Side-chain changes in a minibinder against a Leptospira protein

The target was the DNA alkylation repair enzyme domain protein from Leptospira interrogans.

Target sequence: MYLAGLIADEKEIQKKDLQFWVKNSTSPMISECTVAWIAAESKYGLELAREWIESEKESISSSGWSTFSSLLSILPNDQIDSKEVSKLLKRVESKIHKSQNRVKYCMNGFVIAVGGFYSPLSKEALEIAQKIGKVEVMMGKTACKVPNASEYILKMENMGKIGNKKRQPAVKRRIQLRDFIFRISIKLKTKYRPIEFLF

Starting binder sequence: SPGLSPAERKQLRANKADLGQITAELAGAAQNFSNYPEPYRILNGYLRRIRRALADDDIQEAVDLIEEMLEAMDQFIPQYLDKE

Modelled complex:
């Protein structure tokens, strides 16, 4: 009933549920990974990505860029608007170094996602990656590093991986796991708040 | 305080049952990392600590540890599973 039943029942996730989730996520990792992937797999993915990247709230904006990156990695190219993606690349070029900390991280990831998964604009993404250069992000205690976008795209190109979309069975398994993480995180927040949980 | 009222003891038992079920589900979710010794060891470490907290009736500690484990799993997905 839990993971499998929830994903089957939640294929019809409503837009308001995703909006509630992004506002209530507890950490950058949850909002940028778990919420972004659930949104990308929903029928509202592009709509939410477009809306969220315009938010002044760091966690919502970073989730929007991550959602767009997830969509680029799974959607067929004919479902992606090349003019829109090109405009977003130009926006990253002009704004990335003066953006909020986590937004910088996710904008850099967007450039990598365009270059690696969206072959029509891979060369444009590489040019933007070269122009933005090193992206300074305060990473805290995480083991993750900020990839150099141009180096990452060039490595994918040299390996013959440009345009290779993620496989659906692996994506479904990861979506099920991410849905579980998010659902339990929300339940803990709403039911077991420290003040309300006292005996 | 000298102890829990019957209502408070009933609530404690209900909370332990709920968190115990969540812990069992976490153990199942952790199986996604069973081919990766270091993250799997870390996640099993959390499971042991959560179970110990529940056995000690320390509900807040159990909740804190579950949240830490969830964050660890979320970090491990891109590090280990997305590379598959």
């Amino acid at each position: 009933m839990y993971l499998a039943g929830l994903i089957a029942d939640e294929k019809e996730i409503q837009k308001k549920d995703l909006q509630f989730w992004v506002k209530n996520s507890t950490s950058p990792m949850i909002s940028e990974c778990t919420v972004a992937w659930i949104a990308a797999e929903s029928k509202y993915g592009l709509e939410l990505a477009r809306e969220w990247i315009e938010s002044e709230k760091e966690s919502i904006s970073s989730s929007g860029w991550s959602t767009f990156s997830s969509l680029l990695s799974i959607l067929p190219n004919d479902q992606i608007d090349s003019k829109e993606v090109s405009k977003l690349l130009k926006r990253v070029e002009s704004k990335i170094h003066k953006s909020q900390n986590r937004v910088k991280y996710c904008m850099n990831g967007f450039v990598i996602a365009v270059g690696g998964f969206y072959s029509p604009l891979s060369k444009e993404a590489l040019e933007i990656a070269q122009k933005i250069g090193k992206v300074e992000v305060m990473m805290g205690k995480t083991a993750c590093k900020v990839p150099n976008a141009s180096e990452y795209i060039l490595k994918m190109e040299n390996m013959g991986k440009i345009g290779n979309k993620k496989r659906q069975p692996a994506v479904k398994r990861r979506i099920q796991l991410r849905d579980f993480i998010f659902r339990i995180s929300i339940k803990l927040k709403t039911k077991y708040r420290p003040i309300e949980f006292l005996f | 305080s000298p102890g829990l009222s019957p209502a408070e003891r009933k609530q404690l038992r209900a909370n332990k049952a709920d968190l115990g079920q969540i812990t069992a589900e976490l153990a199942g979710a952790a199986q996604n990392f069973s081919n990766y010794p270091e993250p799997y060891r870390i996640l099993n470490g959390y499971l042991r600590r959560i179970r110990r907290a529940l056995a000690d009736d320390d509900i807040q500690e159990a909740v804190d540890l579950i949240e830490e484990m969830l964050e660890a799993m979320d970090q491990f997905i891109p590090q280990y599973l997305d590379k598959e």

Every structure and every effect on binding described here came from computation, not experiment.

Trial 1. Ser34Lys/Asp74Ala, placed in the starting binder, left predicted binding about where it was, so that design remained the baseline. Asp74, in binder helix 3, had hydrogen-bonded to target Thr34 and the Ile30 backbone, whereas alanine rested against target Met29 and Cys33, possibly an even trade of polar for nonpolar contact. Binder loop position 34 made no lasting contact either way.

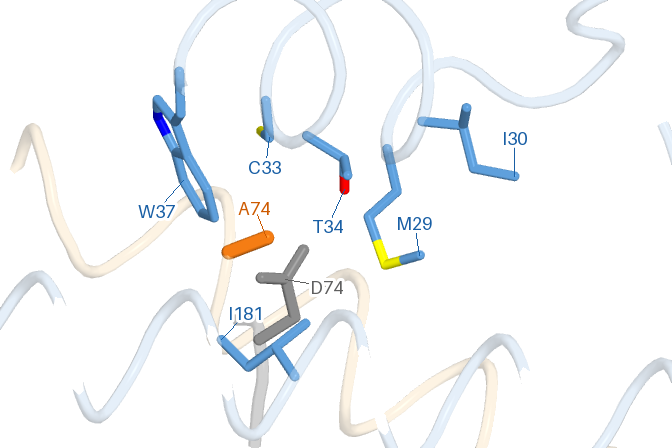
Asp74Ala near target Met29, Ile30, Cys33 and Thr34, with the old side chain gray, the new one orange and target residues blue. In every panel, a dashed line is a polar contact in that particular model; the text counts only contacts that most of the models share.

Trial 2. Predicted engagement of the target by the Asp74Ala/Lys83Tyr variant intensified greatly, and both changes entered the baseline. Lys83, near the end of binder helix 3, had lacked a stable partner. Tyrosine lay against target Ile112, Phe117 and Met156 and hydrogen-bonded to the Ala113 backbone, plausibly suiting a nonpolar patch with a polar edge. Binder Ala74 again met target Met29 and Cys33, and the pose shifted, with helix 2 reaching target Ala143.

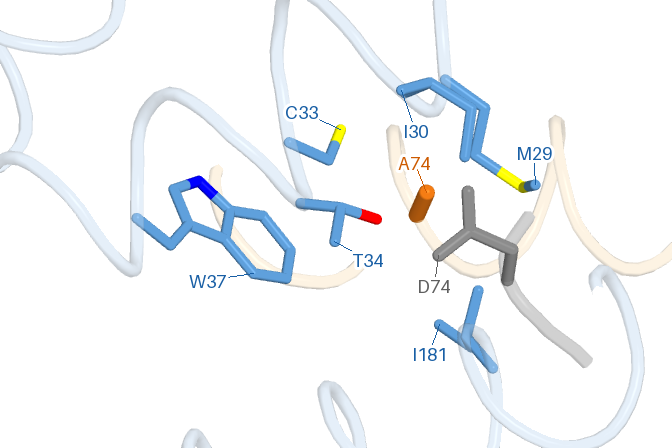
Asp74Ala among target Met29, Ile30, Cys33 and Thr34.

Trial 3. With Asn32Gly/Glu84Pro, the modelled association deteriorated sharply. Glycine gave up the contacts of binder Asn32 with target Arg173 and Leu177, and may have loosened helix 1. At the binder's last position, proline touched target Lys161 but could not replace glutamate's salt bridge to Arg173.

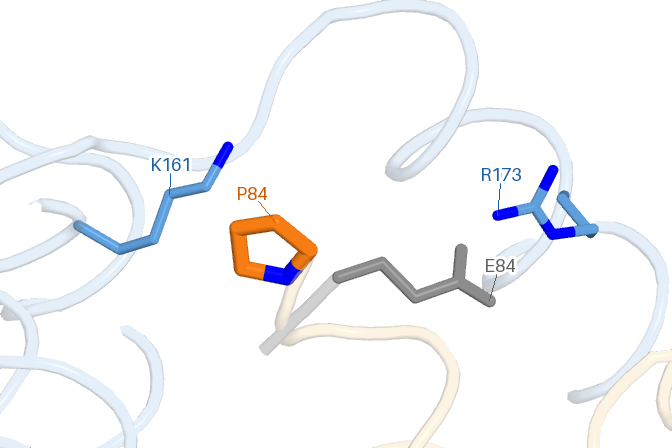
Glu84Pro with target Lys161 and Arg173.

Trial 4. For Gln75Met/Tyr83Gln, the computed effect on binding was a large decrease. Binder Gln75 had hydrogen-bonded to target Tyr105, while methionine lay against target Met29 instead. Binder Gln83 only grazed target Tyr152, losing the tyrosine's nonpolar contacts and hydrogen bond. Either loss could have mattered.

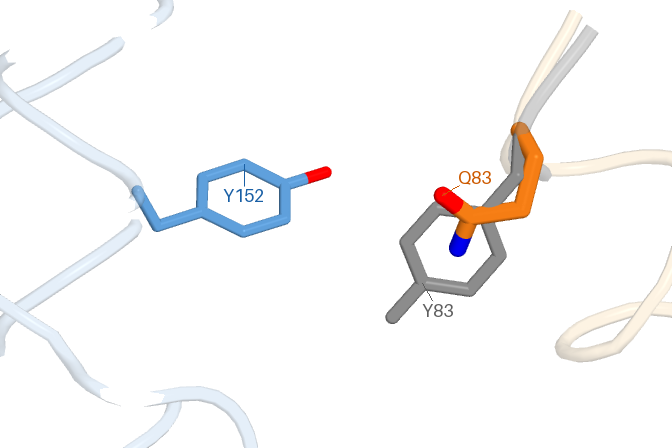
Tyr83Gln near target Tyr152, with the old binder overlaid on the new pose.

Trial 5. The Leu81Tyr/Tyr83Trp variant was predicted to bind far less strongly than the baseline. Binder Tyr81 kept leucine's contact with target Arg173 and added a hydrogen bond. Tryptophan reached target Tyr152 and Met156 but not Ile112, Phe117 or Ala113, suggesting that a larger aromatic ring could not reproduce the fit of Tyr83.

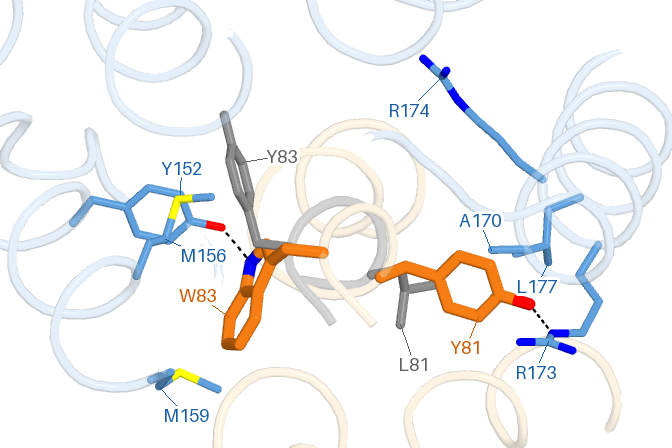
Leu81Tyr/Tyr83Trp with target Tyr152, Met156 and Arg173.

Trial 6. Ile22Thr/Tyr83Gln, placed in the baseline, shifted predicted binding very unfavorably. In binder helix 1, threonine preserved isoleucine's contact with target Ile184 and hydrogen-bonded to Lys187. Glutamine hydrogen-bonded to target Tyr152 but left the nonpolar patch. The new polar bonds apparently did not repay the lost packing.

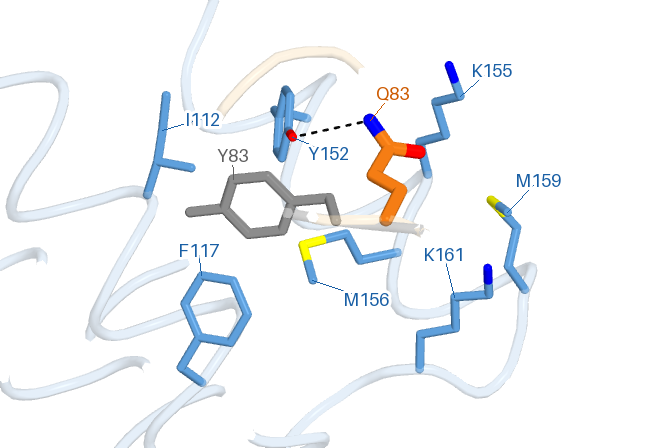
Tyr83Gln with target Ile112, Phe117, Tyr152 and Met156.

Trial 7. Computed engagement of the target by the Ala72Ser/Ile77Pro variant waned greatly. Serine, like alanine, only brushed the target loop around Thr142. Binder Ile77 had nestled against target Trp37 and Leu177, and proline lost both, merely skimming Pro147. Lacking a backbone amide hydrogen, proline may also have distorted helix 3.

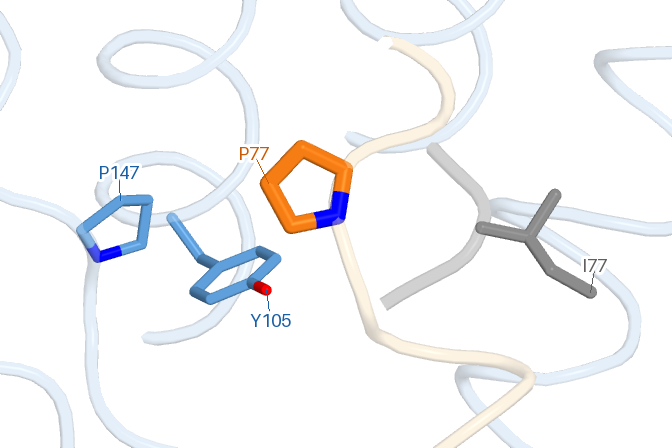
Ile77Pro near target Tyr105 and Pro147, with the old binder overlaid on the new pose.

Trial 8. With Pro78Val/Tyr83Gln, the predicted association deteriorated. Binder Pro78 had sat against target Trp37, which valine hardly reached. Glutamine touched target Tyr152 and Met156 but missed Ile112, Phe117 and Ala113, so looser packing at either position could have been responsible.

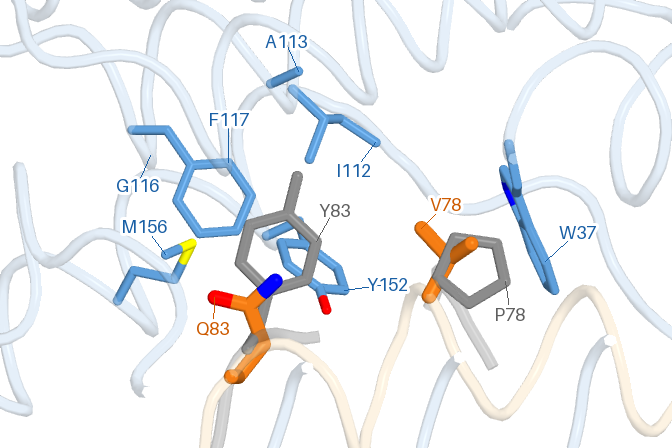
Pro78Val/Tyr83Gln with target Trp37, Ile112, Phe117 and Tyr152.

Trial 9. For Leu19Phe/Leu26Pro, the prediction was a steep decrease in binding. In binder helix 1, Leu19 had contacted target Tyr192, and Leu26 target Phe180. The variant could not be placed reliably, so its contacts were unknown. Crowding by phenylalanine or a proline kink were possible causes.

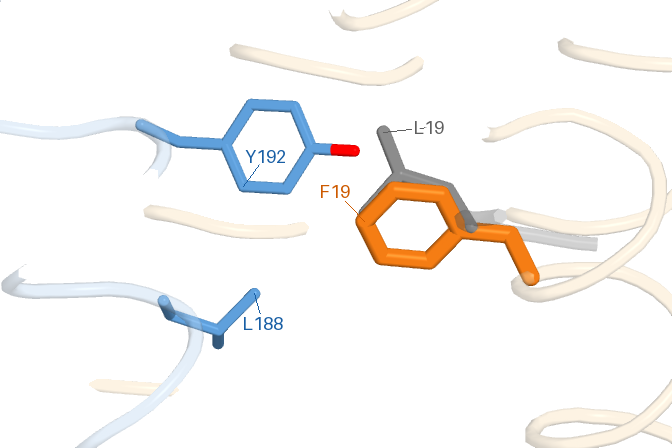
Leu19Phe near target Leu188 and Tyr192, with the variant overlaid on the earlier design's pose.

Trial 10. The Ser34Lys/Ala72Ser variant was predicted to bind more strongly than the baseline, and both changes were carried forward. The contacts did not explain why. Binder position 34 still had no stable partner, Ser72 only brushed target Thr142, Ala143 and Cys144, and binder Tyr46 lost its hydrogen bond to the target Ala143 backbone.

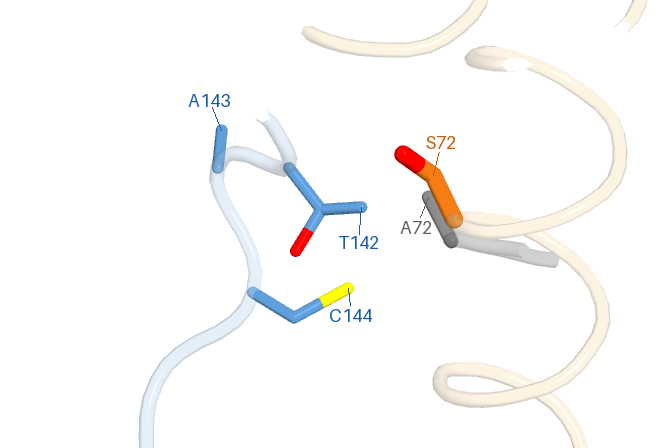
Ala72Ser beside target Thr142, Ala143 and Cys144.

Trial 11. Ile22Thr/Ala74Gln, placed in the new baseline, shifted computed binding very unfavorably. Threonine again hydrogen-bonded to target Lys187, and glutamine kept alanine's contacts with target Met29 and Cys33. However, binder Ile77 and Pro78 both lost target Trp37. The longer side chain at 74 may have displaced helix 3, though its effect was not separated from threonine's.

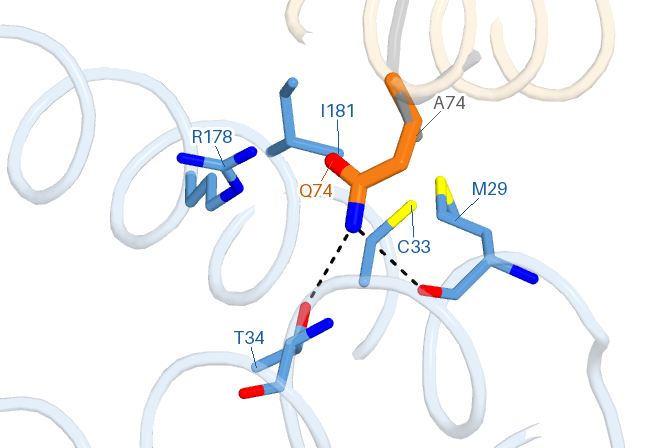
Ala74Gln with target Met29, Cys33 and Thr34.

Trial 12. Modelled engagement of the target by the Ser72Leu/Gln79Phe variant waned. Both new side chains in helix 3 found packing partners, leucine at target Ala143 and Cys144, and phenylalanine at target Ile112, Pro147 and Tyr152. Glutamine's hydrogen bonds to target Tyr105 and the Lys145 backbone disappeared, and the extra bulk may have fitted poorly.

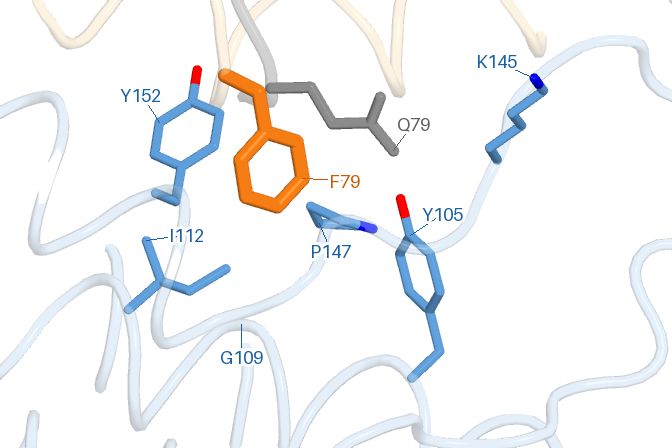
Gln79Phe with target Tyr105, Ile112, Pro147 and Tyr152.

Trial 13. With Ile22Val/Gln79Val, the predicted association seemed to hold, and the baseline was kept. Binder Val22 retained isoleucine's contacts with target Ile184 and Lys187. Binder Val79 leaned on target Tyr152 and kept the backbone hydrogen bond to it, while losing the bonds to Tyr105 and Lys145. Those bonds therefore appeared dispensable, and their loss alone probably did not explain trial 12.

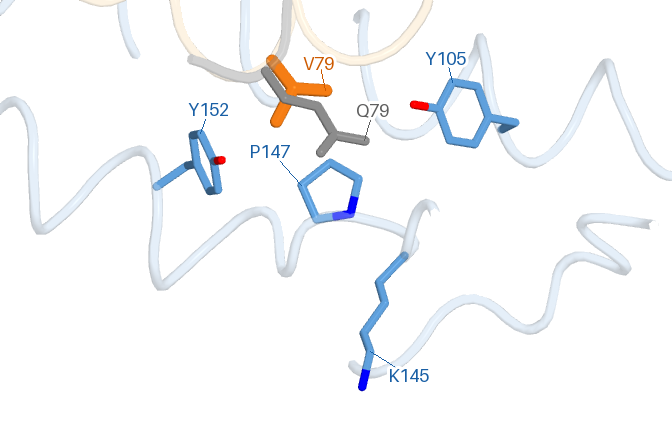
Gln79Val with target Tyr105, Lys145, Pro147 and Tyr152.

Trial 14. For Gln60Glu/Tyr83Gln, the computed result was a large drop in binding. Gln60, early in binder helix 3, had hydrogen-bonded to target Arg193 and the Tyr192 backbone. Glutamate scarcely reached that arginine despite its complementary charge. Binder Gln83 once more lacked the contacts with target Ile112, Phe117 and Ala113, so both ends of the helix lost interactions.

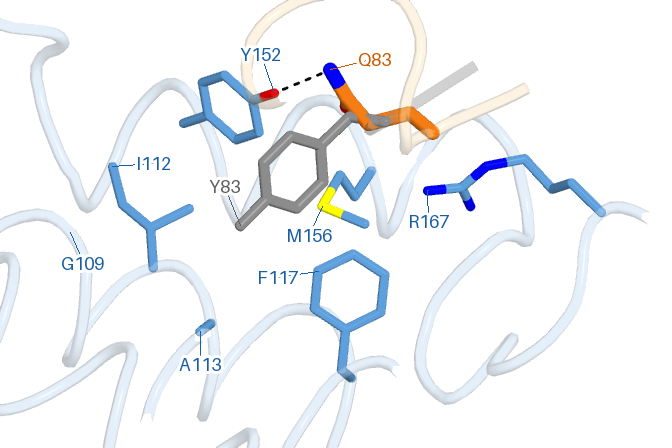
Tyr83Gln with target Ile112, Ala113, Phe117 and Tyr152.

Trial 15. The Asn15Asp/Ala74Glu variant was predicted to bind much less strongly than the baseline. In binder helix 1, aspartate kept asparagine's contact with target Tyr192. Glutamate retained target Met29 but lost Cys33, and binder Ile77 parted from target Trp37. A long, charged side chain may have suited this largely nonpolar spot poorly, although the new charge at 15 could also have contributed.

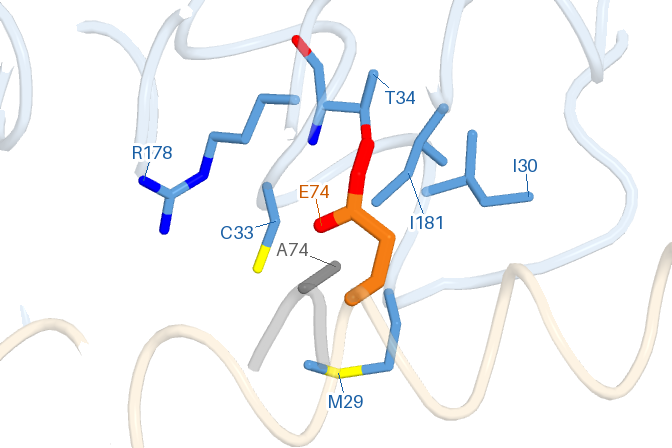
Ala74Glu with target Met29, Ile30, Cys33 and Thr34.

The best design overall was Ser34Lys/Ala72Ser/Asp74Ala/Lys83Tyr, from trial 10. It had a confidently modelled interface and was predicted to bind far better than the starting binder.

Final binder sequence: SPGLSPAERKQLRANKADLGQITAELAGAAQNFKNYPEPYRILNGYLRRIRRALADDDIQEAVDLIEEMLESMAQFIPQYLDYE

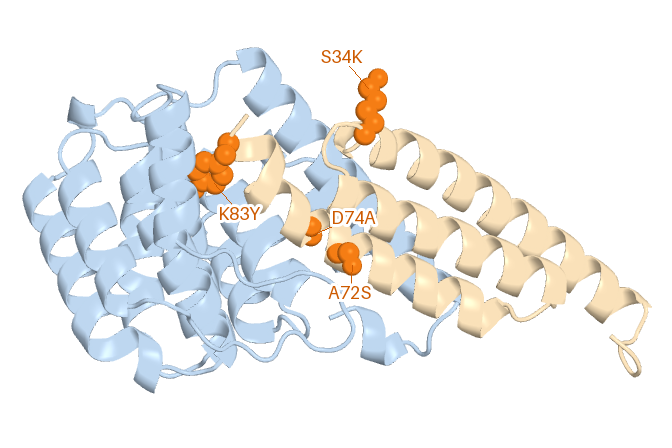
The final complex, with the target pale blue, the binder pale orange and the side chains that differ from the start as orange spheres.

For this target, the predictions favored tyrosine at binder position 83, with its ring against target Ile112, Phe117, Tyr152 and Met156 and a hydrogen bond to the Ala113 backbone. Every variant replacing it with glutamine or tryptophan fared worse, though each carried a second change. They also favored a small alanine at 74, facing target Met29 and Cys33, with binder Ile77 and Pro78 against target Trp37. Binder Lys34 and Ser72 helped as a pair for unclear reasons, and valines at 22 and 79 were tolerated together.

The rest of the favored interface paired nonpolar binder residues, including Leu19, Ile22, Leu26, Val63 and Leu70, with the target helix face running from Phe180 to Tyr192. Around them, binder Asp18, Gln60, Asp82 and Glu84 supplied polar partners for target lysines and arginines. Variants with new prolines at 26, 77 or 84, glycine at 32, threonine at 22, long polar side chains at 74, or added bulk at 72 and 79 were disfavored, although none of these changes was tested alone.